Side-chain swaps in a minibinder against CheD

The target was the probable chemoreceptor glutamine deamidase CheD from a bacterium of division WOR-3.

Target sequence: MESKRVGIGEICVRQGEALLSANGVGSCIVIILYESEKRVGGLAHCLLPTGDNESFKYPKGAIKGMLQRMEKMGADMKQIVAKLVGGASMFSGFKGQKIGERNVIETRRELNDLGIPIVAEDVFGNWGRTIFFNVNNGEVRVRSFQHGEKVL

Starting binder: MEKYSLEELIEILYAMLLHKDPELFGSDNEDEKKYFIKVAEKEIKAINISIEKIEENFDKIYKVLSKEIRSMR

The two are predicted to dock like this:
């Protein structure tokens, strides 16, 4: 099975037998898009909620980039669903609006504007996560050092 | 270009460090987090408090913070 680690500001789209991962996710938002009929899926690792460029550091740019690549691979754009992971706030003493929350809120807004349903989330909290996305079956596995493992 | 508060910049820097070195920066130790804030605040203030400067100086900031966090262990 092909595997790919997706870094901050990167996106990756694959079809069929592939495992996409993101390590060390704190306040970043990981965005997973999946079309299950063609088994076309993407993972994005976004650092910041909004910006003036089409960089994949931002949800809007990353989602657009993933959708374009998924369409080229034959995904049915109306069948795409999303799963979200991350958006943590790692410092309990901070009192202002938290960047991780902003990342989640902005991502939800963009997906809603595009009509893409969010079918699962593991967001917020105060711990780091590692994500594994199996494109072949759509399974998203989320590990954390002190918070165990989830399947989305 | 969007402006971020000092607290937001510290969290953004931590996100980059956690991705770079999750074994070192993935600790739940509250004393380490408090010390991280102190050192990170100093580093961010020295470079004019912007995302662009953090990115430009990331390797240097990583070296400082990794040394300081390791010294607590």
């Amino acid at each position: 099975m092909e595997s790919k680690r997706v870094g901050i500001g990167e996106i990756c789209v694959r079809q069929g037998e592939a495992l996409l991962s993101a390590n060390g996710v704190g306040s970043c938002i990981v965005i997973i898009l999946y079309e299950s009929e063609k088994r076309v899926g993407g993972l994005a690792h976004c650092l910041l909620p909004t910006g003036d460029n089409e960089s994949f550091k931002y949800p809007k740019g990353a989602i657009k980039g993933m959708l374009q690549r998924m369409e080229k691979m034959g995904a049915d754009m109306k069948q795409i669903v999303a799963k979200l992971v991350g958006g943590a706030s790692m410092f309990s003493g901070f009192k202002g609006q938290k960047i991780g929350e902003r990342n989640v809120i902005e991502t939800r807004r963009e997906l809603n504007d595009l009509g893409i349903p969010i079918v699962a989330e593991d967001v917020f909290g105060n711990w780091g996560r590692t994500i594994f996305f199996n494109v072949n079956n759509g399974e998203v596995r989320v590990r954390s050092f002190q918070h165990g493992e989830k399947v989305l | 270009m969007e402006k971020y508060s000092l607290e937001e910049l510290i969290e953004i820097l931590y996100a980059m460090l956690l991705h770079k070195d999750p074994e070192l920066f993935g600790s739940d130790n509250e004393d380490e987090k408090k010390y991280f804030i102190k050192v990170a605040e100093k580093e961010i203030k020295a470079i004019n408090i912007s995302i662009e400067k953090i990115e430009e100086n990331f390797d240097k900031i990583y070296k400082v913070l990794s040394k300081e966090i390791r010294s607590m262990r």

Every structure and outcome here came from computation, not from an assay.

The first trial paired N29S with I51V, which improved predicted binding. Binder position 29, in a loop, had no steady contact before or after. In the fourth helix, Ile51 had only grazed the target's Leu48, whereas the shorter Val51 settled against it, perhaps making a neater hydrophobic fit. This design became the reference, the best so far and the base for further swaps.

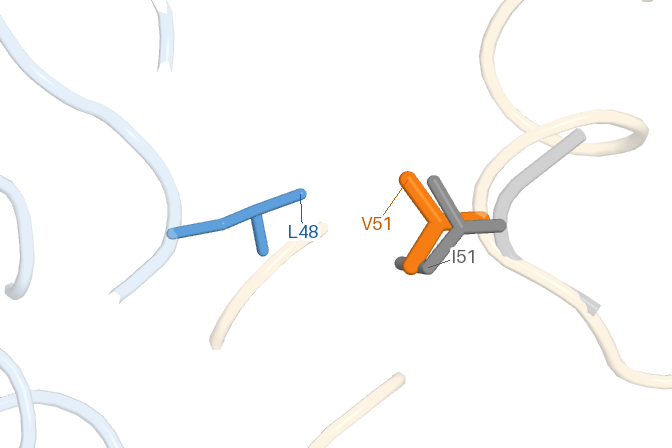
I51V beside the target's Leu48, with the old side chain gray, the new one orange and target residues blue. Throughout, dashed lines are the polar contacts of just the one model drawn; some don't hold up in repeat predictions, and the text doesn't count them.

Next came V51I with V64T, probably a worse binder by the prediction. The restored Ile51 again only brushed the target's Leu48, and binder position 64 made no lasting contact either way. That fitted a preference for valine at 51, though Thr64, a weak helix former, may have contributed.

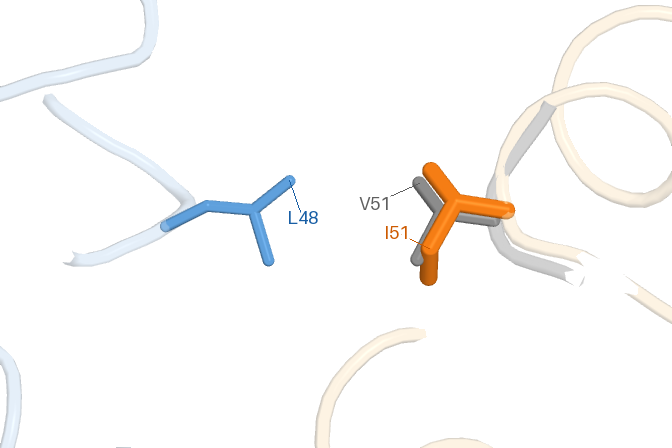
V51I next to the target's Leu48.

The predicted outcome of E8P with E11M, both in the first helix, was a large loss. Pro8 touched the target's Ile99 but gave up the salt bridge to Arg102, and proline can distort a helix. The binder's Glu11 had lain against the target's Ser27, Ser89, Met90, Phe91 and Ile99, hydrogen bonding to the Met90 backbone. Met11 lost that bond and shifted toward Phe94 and Lys98, keeping only Ile99 of the old partners.

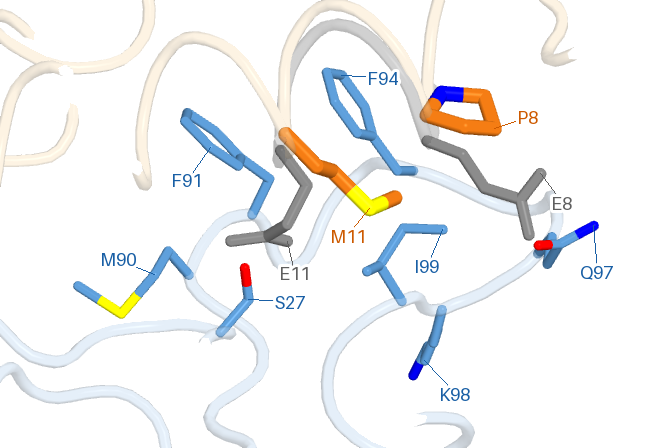
E11M and E8P with target residues including Met90, Phe94 and Ile99.

With A15F and F36W, the binder fell far short of the reference in the prediction. No reliable pose emerged, so there were no new contacts to read. The binder's Ala15 had sat just within reach of the target's Ile8, Gly24, Ser27, Cys28 and Leu47, and its Phe36 had rested on Phe91. Either larger ring might have overfilled its space.

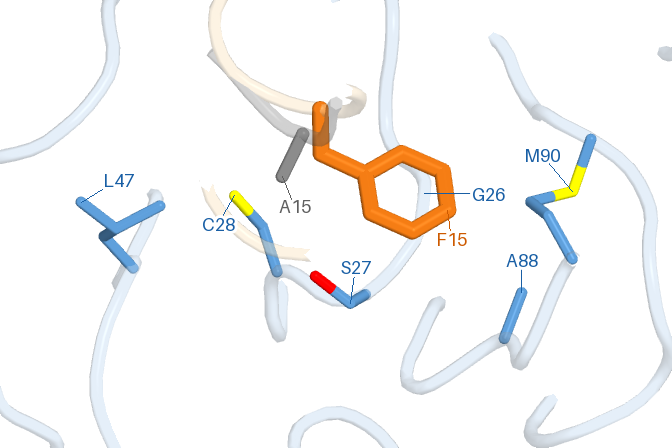
A15F among target residues including Ser27, Cys28 and Leu47.

The E11K and Y14W variant was predicted to bind far worse. Trp14 kept the tyrosine's contacts with the target's Met90 and Phe91. Lys11, opposite in charge to glutamate, left the Met90 backbone for Phe94 and the Gln97 backbone, and the binder's Glu8 lost its salt bridge to Arg102. The rearrangement suggested position 11 as the main problem, although the swaps were not tested apart.

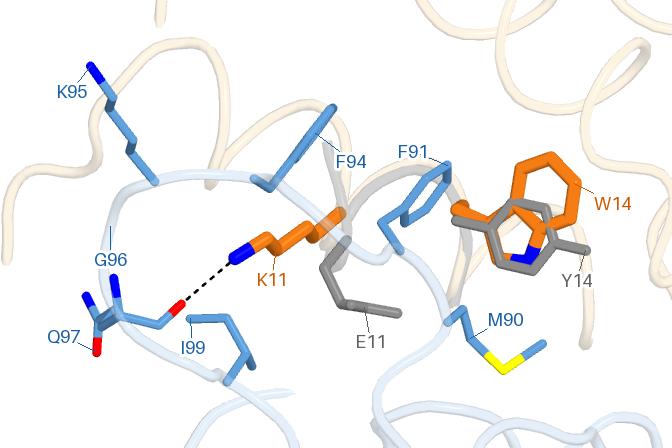
E11K and Y14W with target residues including Met90, Phe91, Phe94 and Gln97.

Another trial combined E8Q and D28L, which raised predicted binding. Neutral Gln8 traded the salt bridge with the target's Arg102 for a hydrogen bond to the Gln97 backbone. In a binder loop, Leu28 dropped the aspartate's contact with the target's Gln146 and found no steady replacement. These contacts did not readily explain the gain. Both swaps entered the new reference.

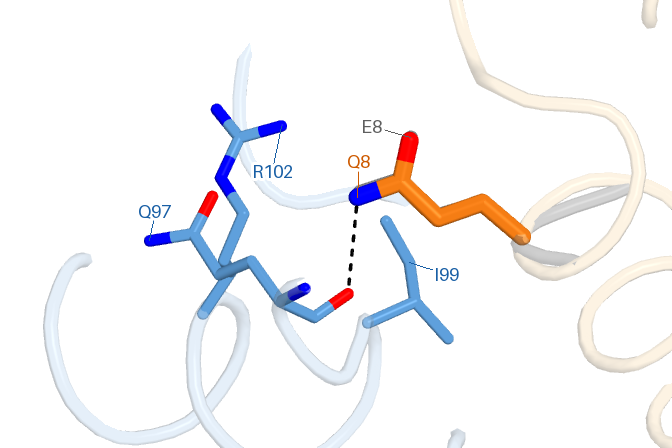
E8Q near the target's Gln97, Ile99 and Arg102.

For V51A with E55R, the prediction pointed to a weaker binder. Val51 touched the target's Leu48 only lightly in this reference, and alanine lost even that. Arg55 still lay against the target's Lys57, but a salt bridge had become a pairing of like charges. Both changes plausibly loosened the hold of the fourth helix.

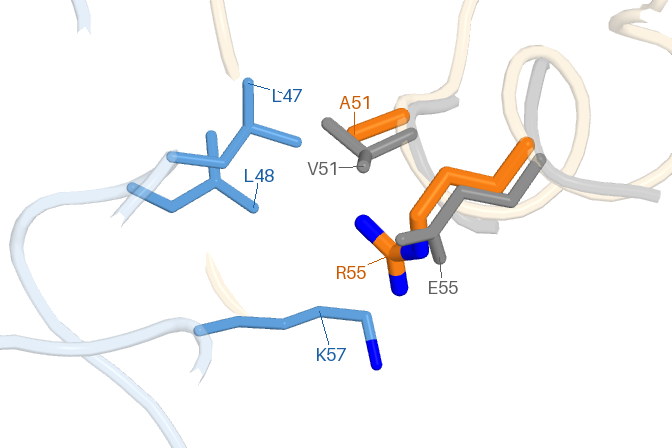
E55R and V51A with the target's Leu47, Leu48 and Lys57.

The computed outcome of Y14L with A15S was essentially no change. Leu14 covered the target's Met90 and Phe91 as tyrosine had, suggesting that a ring was not essential there. Ser15 was small enough for the alanine's spot and hydrogen bonded to both the backbone and side chain of the target's Ser27. The added bonds brought no net gain, and the reference stayed.

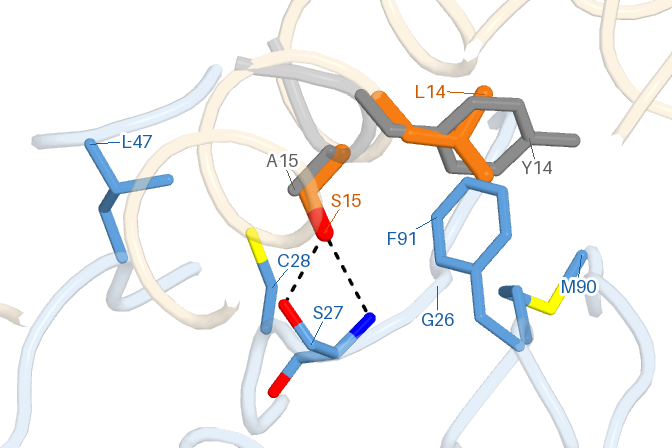
A15S and Y14L with target residues including Ser27, Met90 and Phe91.

A binder carrying Y14M and A15F badly underperformed the reference in the model. Met14 retained the target's Met90 and Phe91, while Phe15 pressed against Ile8, Cys28, His45 and Leu47. Nearby, the binder's Met16, Leu18 and His19 lost their contacts with Leu47, Val25 and His45, respectively. The ring seemed to gain contacts by displacing its neighbors, in keeping with the earlier Phe15 result.

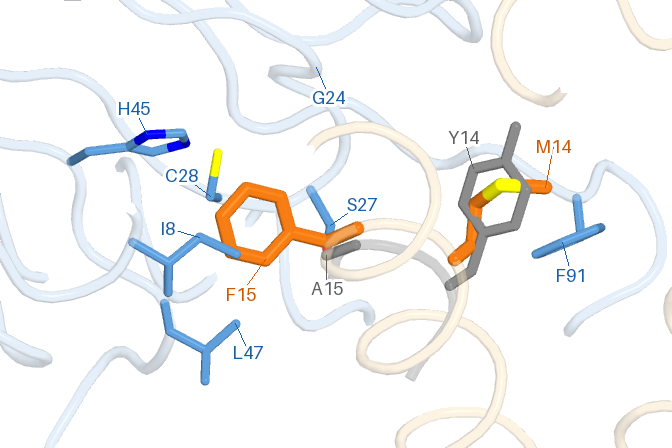
A15F and Y14M with target residues including Ile8, His45, Leu47 and Phe91.

The variant with Q8E and S29N, both reversions, was judged about equal in predicted binding. Glu8 regained the salt bridge to the target's Arg102 in place of the bond to Gln97, and binder position 29 still had no steady partner. Unless the effects cancelled, this hinted that the earlier gains owed more to Val51 and Leu28. The reference kept Gln8 and Ser29.

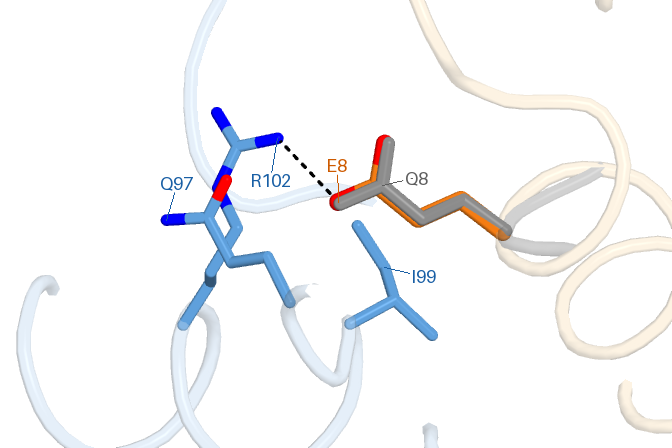
Q8E with the target's Gln97, Ile99 and Arg102.

In the third helix, K33E with F36V lowered predicted binding. Glu33 still touched the target's Phe91, but its carboxylate could not donate the hydrogen bond that lysine had made to the Met90 backbone. Val36 no longer reached Phe91, stripping some hydrophobic cover from that ring.

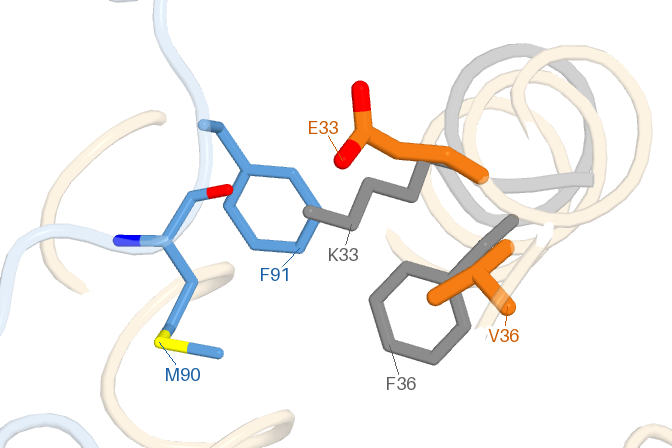
K33E and F36V beside the target's Met90 and Phe91.

Then came E7A, E11D and K33R, together a poorer binder in the prediction. Ala7 stayed against the target's Phe94 but lost the hydrogen bonds to the Lys95 and Gly96 backbone. Asp11 touched only Phe94, suggesting that charge without glutamate's reach was insufficient. Arg33 kept Phe91 but, like Asp11, lost its bond to the Met90 backbone.

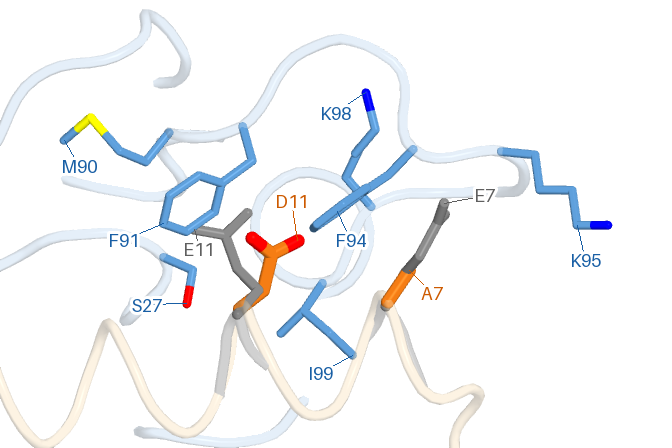
E11D and E7A with target residues including Met90, Phe94 and Lys95.

The modelled result of I12W with F36W was a steep loss. Once more, no dependable pose was found. The binder's Ile12 had nestled among the target's Leu47, Leu48 and Ile99, where tryptophan may be too bulky. Trp36 was common to both trials without a trustworthy pose, however, so it was equally suspect.

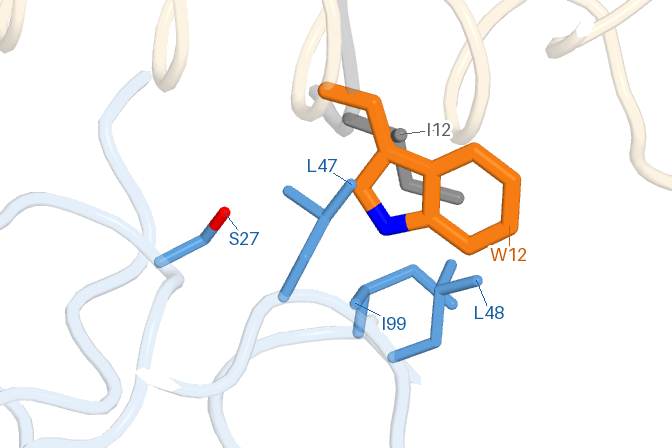
I12W amid the target's Ser27, Leu47, Leu48 and Ile99.

With E2Q and Y14N, the binder trailed the reference in predicted binding. Gln2, near the N terminus, hydrogen bonded to the target's Thr50 and Arg102 but lacked the charge for a salt bridge. Small, polar Asn14 kept Phe91 and lost Met90. The binder's Glu11 also slid from Ser27, Ser89 and its Met90 backbone bond toward Phe94 and Lys98, so a hydrophobic residue at 14 may help hold it in place.

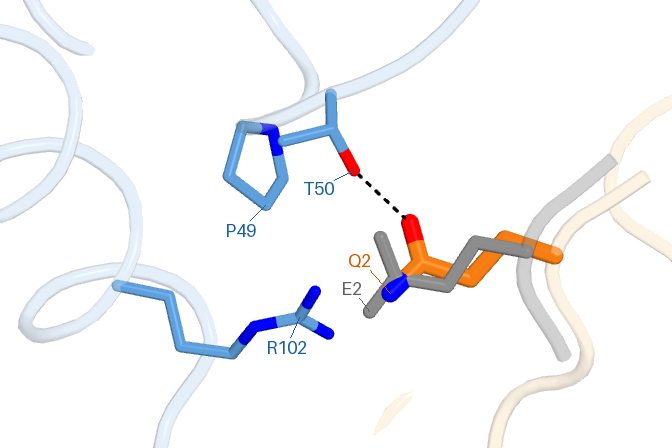
E2Q beside the target's Pro49, Thr50 and Arg102.

The E2D and K33Q variant was predicted to bind less well. Asp2 kept the charge but lost both the target's Thr50 and Arg102, presumably for lack of length. Gln33 lay against Met90 and Phe91 without making lysine's backbone hydrogen bond.

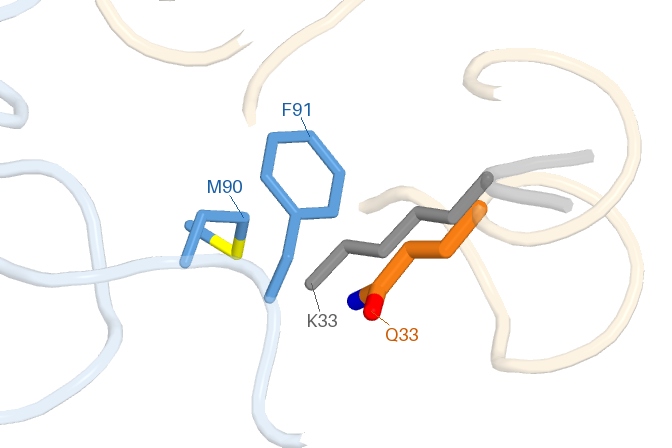
K33Q against the target's Met90 and Phe91.

One trial joined E7D, M16R and E55I, which weakened predicted binding. The shorter Asp7 held the target's Phe94 and the Lys95 backbone but missed Gly96. Arg16 kept Leu47 and added Ile8, though it brought a charge to those hydrophobic side chains. Ile55 could only skim the target's Lys57, with no salt bridge. Any of the three might have been costly.

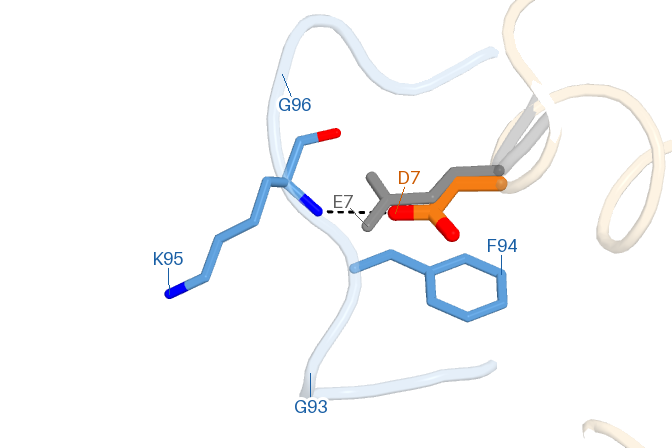
E7D along the target's loop from Gly93 to Gly96.

The combination of H19S, A46K and I47V was probably a better binder, according to the prediction. At the end of the first helix, Ser19 gave up histidine's contacts with the target's Gly7 and His45, kept Ile8 and the bond to the Asn23 backbone, and made a backbone-to-backbone hydrogen bond with Gly24. The binder's Met16 now reached Ile8, and its Pro22 met Asn23. Binder positions 46 and 47 had no steady contacts before or after. The smaller serine may have allowed closer seating, though it was never tested alone. All three swaps were kept.

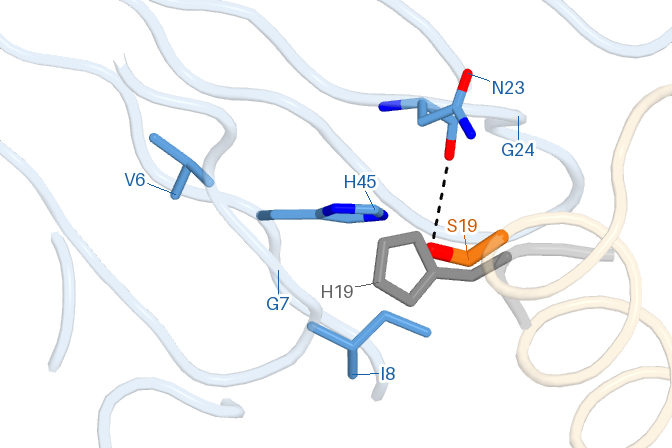
H19S among target residues including Ile8, Asn23, Gly24 and His45.

That design was the best overall and was predicted to bind far better than the start, with a confidently modelled interface. It carried E8Q, H19S, D28L, N29S, A46K, I47V and I51V.

Final binder: MEKYSLEQLIEILYAMLLSKDPELFGSLSEDEKKYFIKVAEKEIKKVNISVEKIEENFDKIYKVLSKEIRSMR

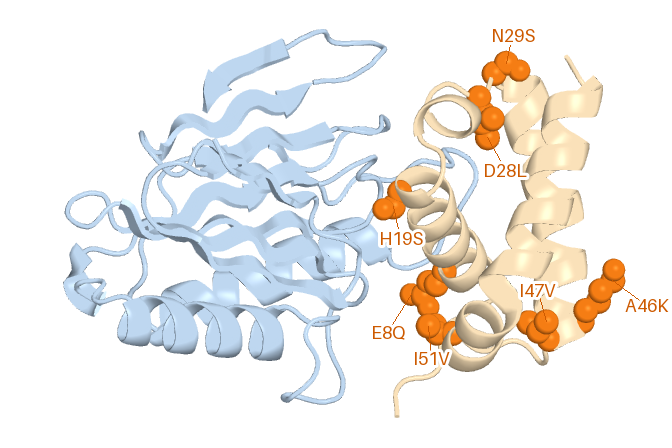
The final complex, with the target pale blue, the binder pale orange and side chains that differ from the start as orange spheres.

The swaps came in groups, so preferences at single positions remain inferences. The predictions favored a first helix held by Glu11 at the target's Met90 backbone and Glu7 at the Lys95 and Gly96 backbone, with Lys33 in the third helix also bonding to Met90. They favored hydrophobic cover for the target's Met90, Phe91 and Phe94, shared among the binder's Ile10, Phe36, Ile37 and a tyrosine or leucine at 14. The target's Leu47 and Leu48 suited the moderately sized Ile12, Met16 and Val51.

At the edges, the predictions favored glutamate at binder positions 2 and 55, facing the target's Arg102 and Lys57. Position 8 accepted glutamate or glutamine, position 15 suited a small alanine or serine, and the best design had serine at 19 and leucine at 28. They argued against large rings at 12 or 15, tryptophan or valine at 36, proline at 8, a small polar residue at 14, and shortening or replacing the glutamates at 2, 7, 11 and 55 or the lysine at 33.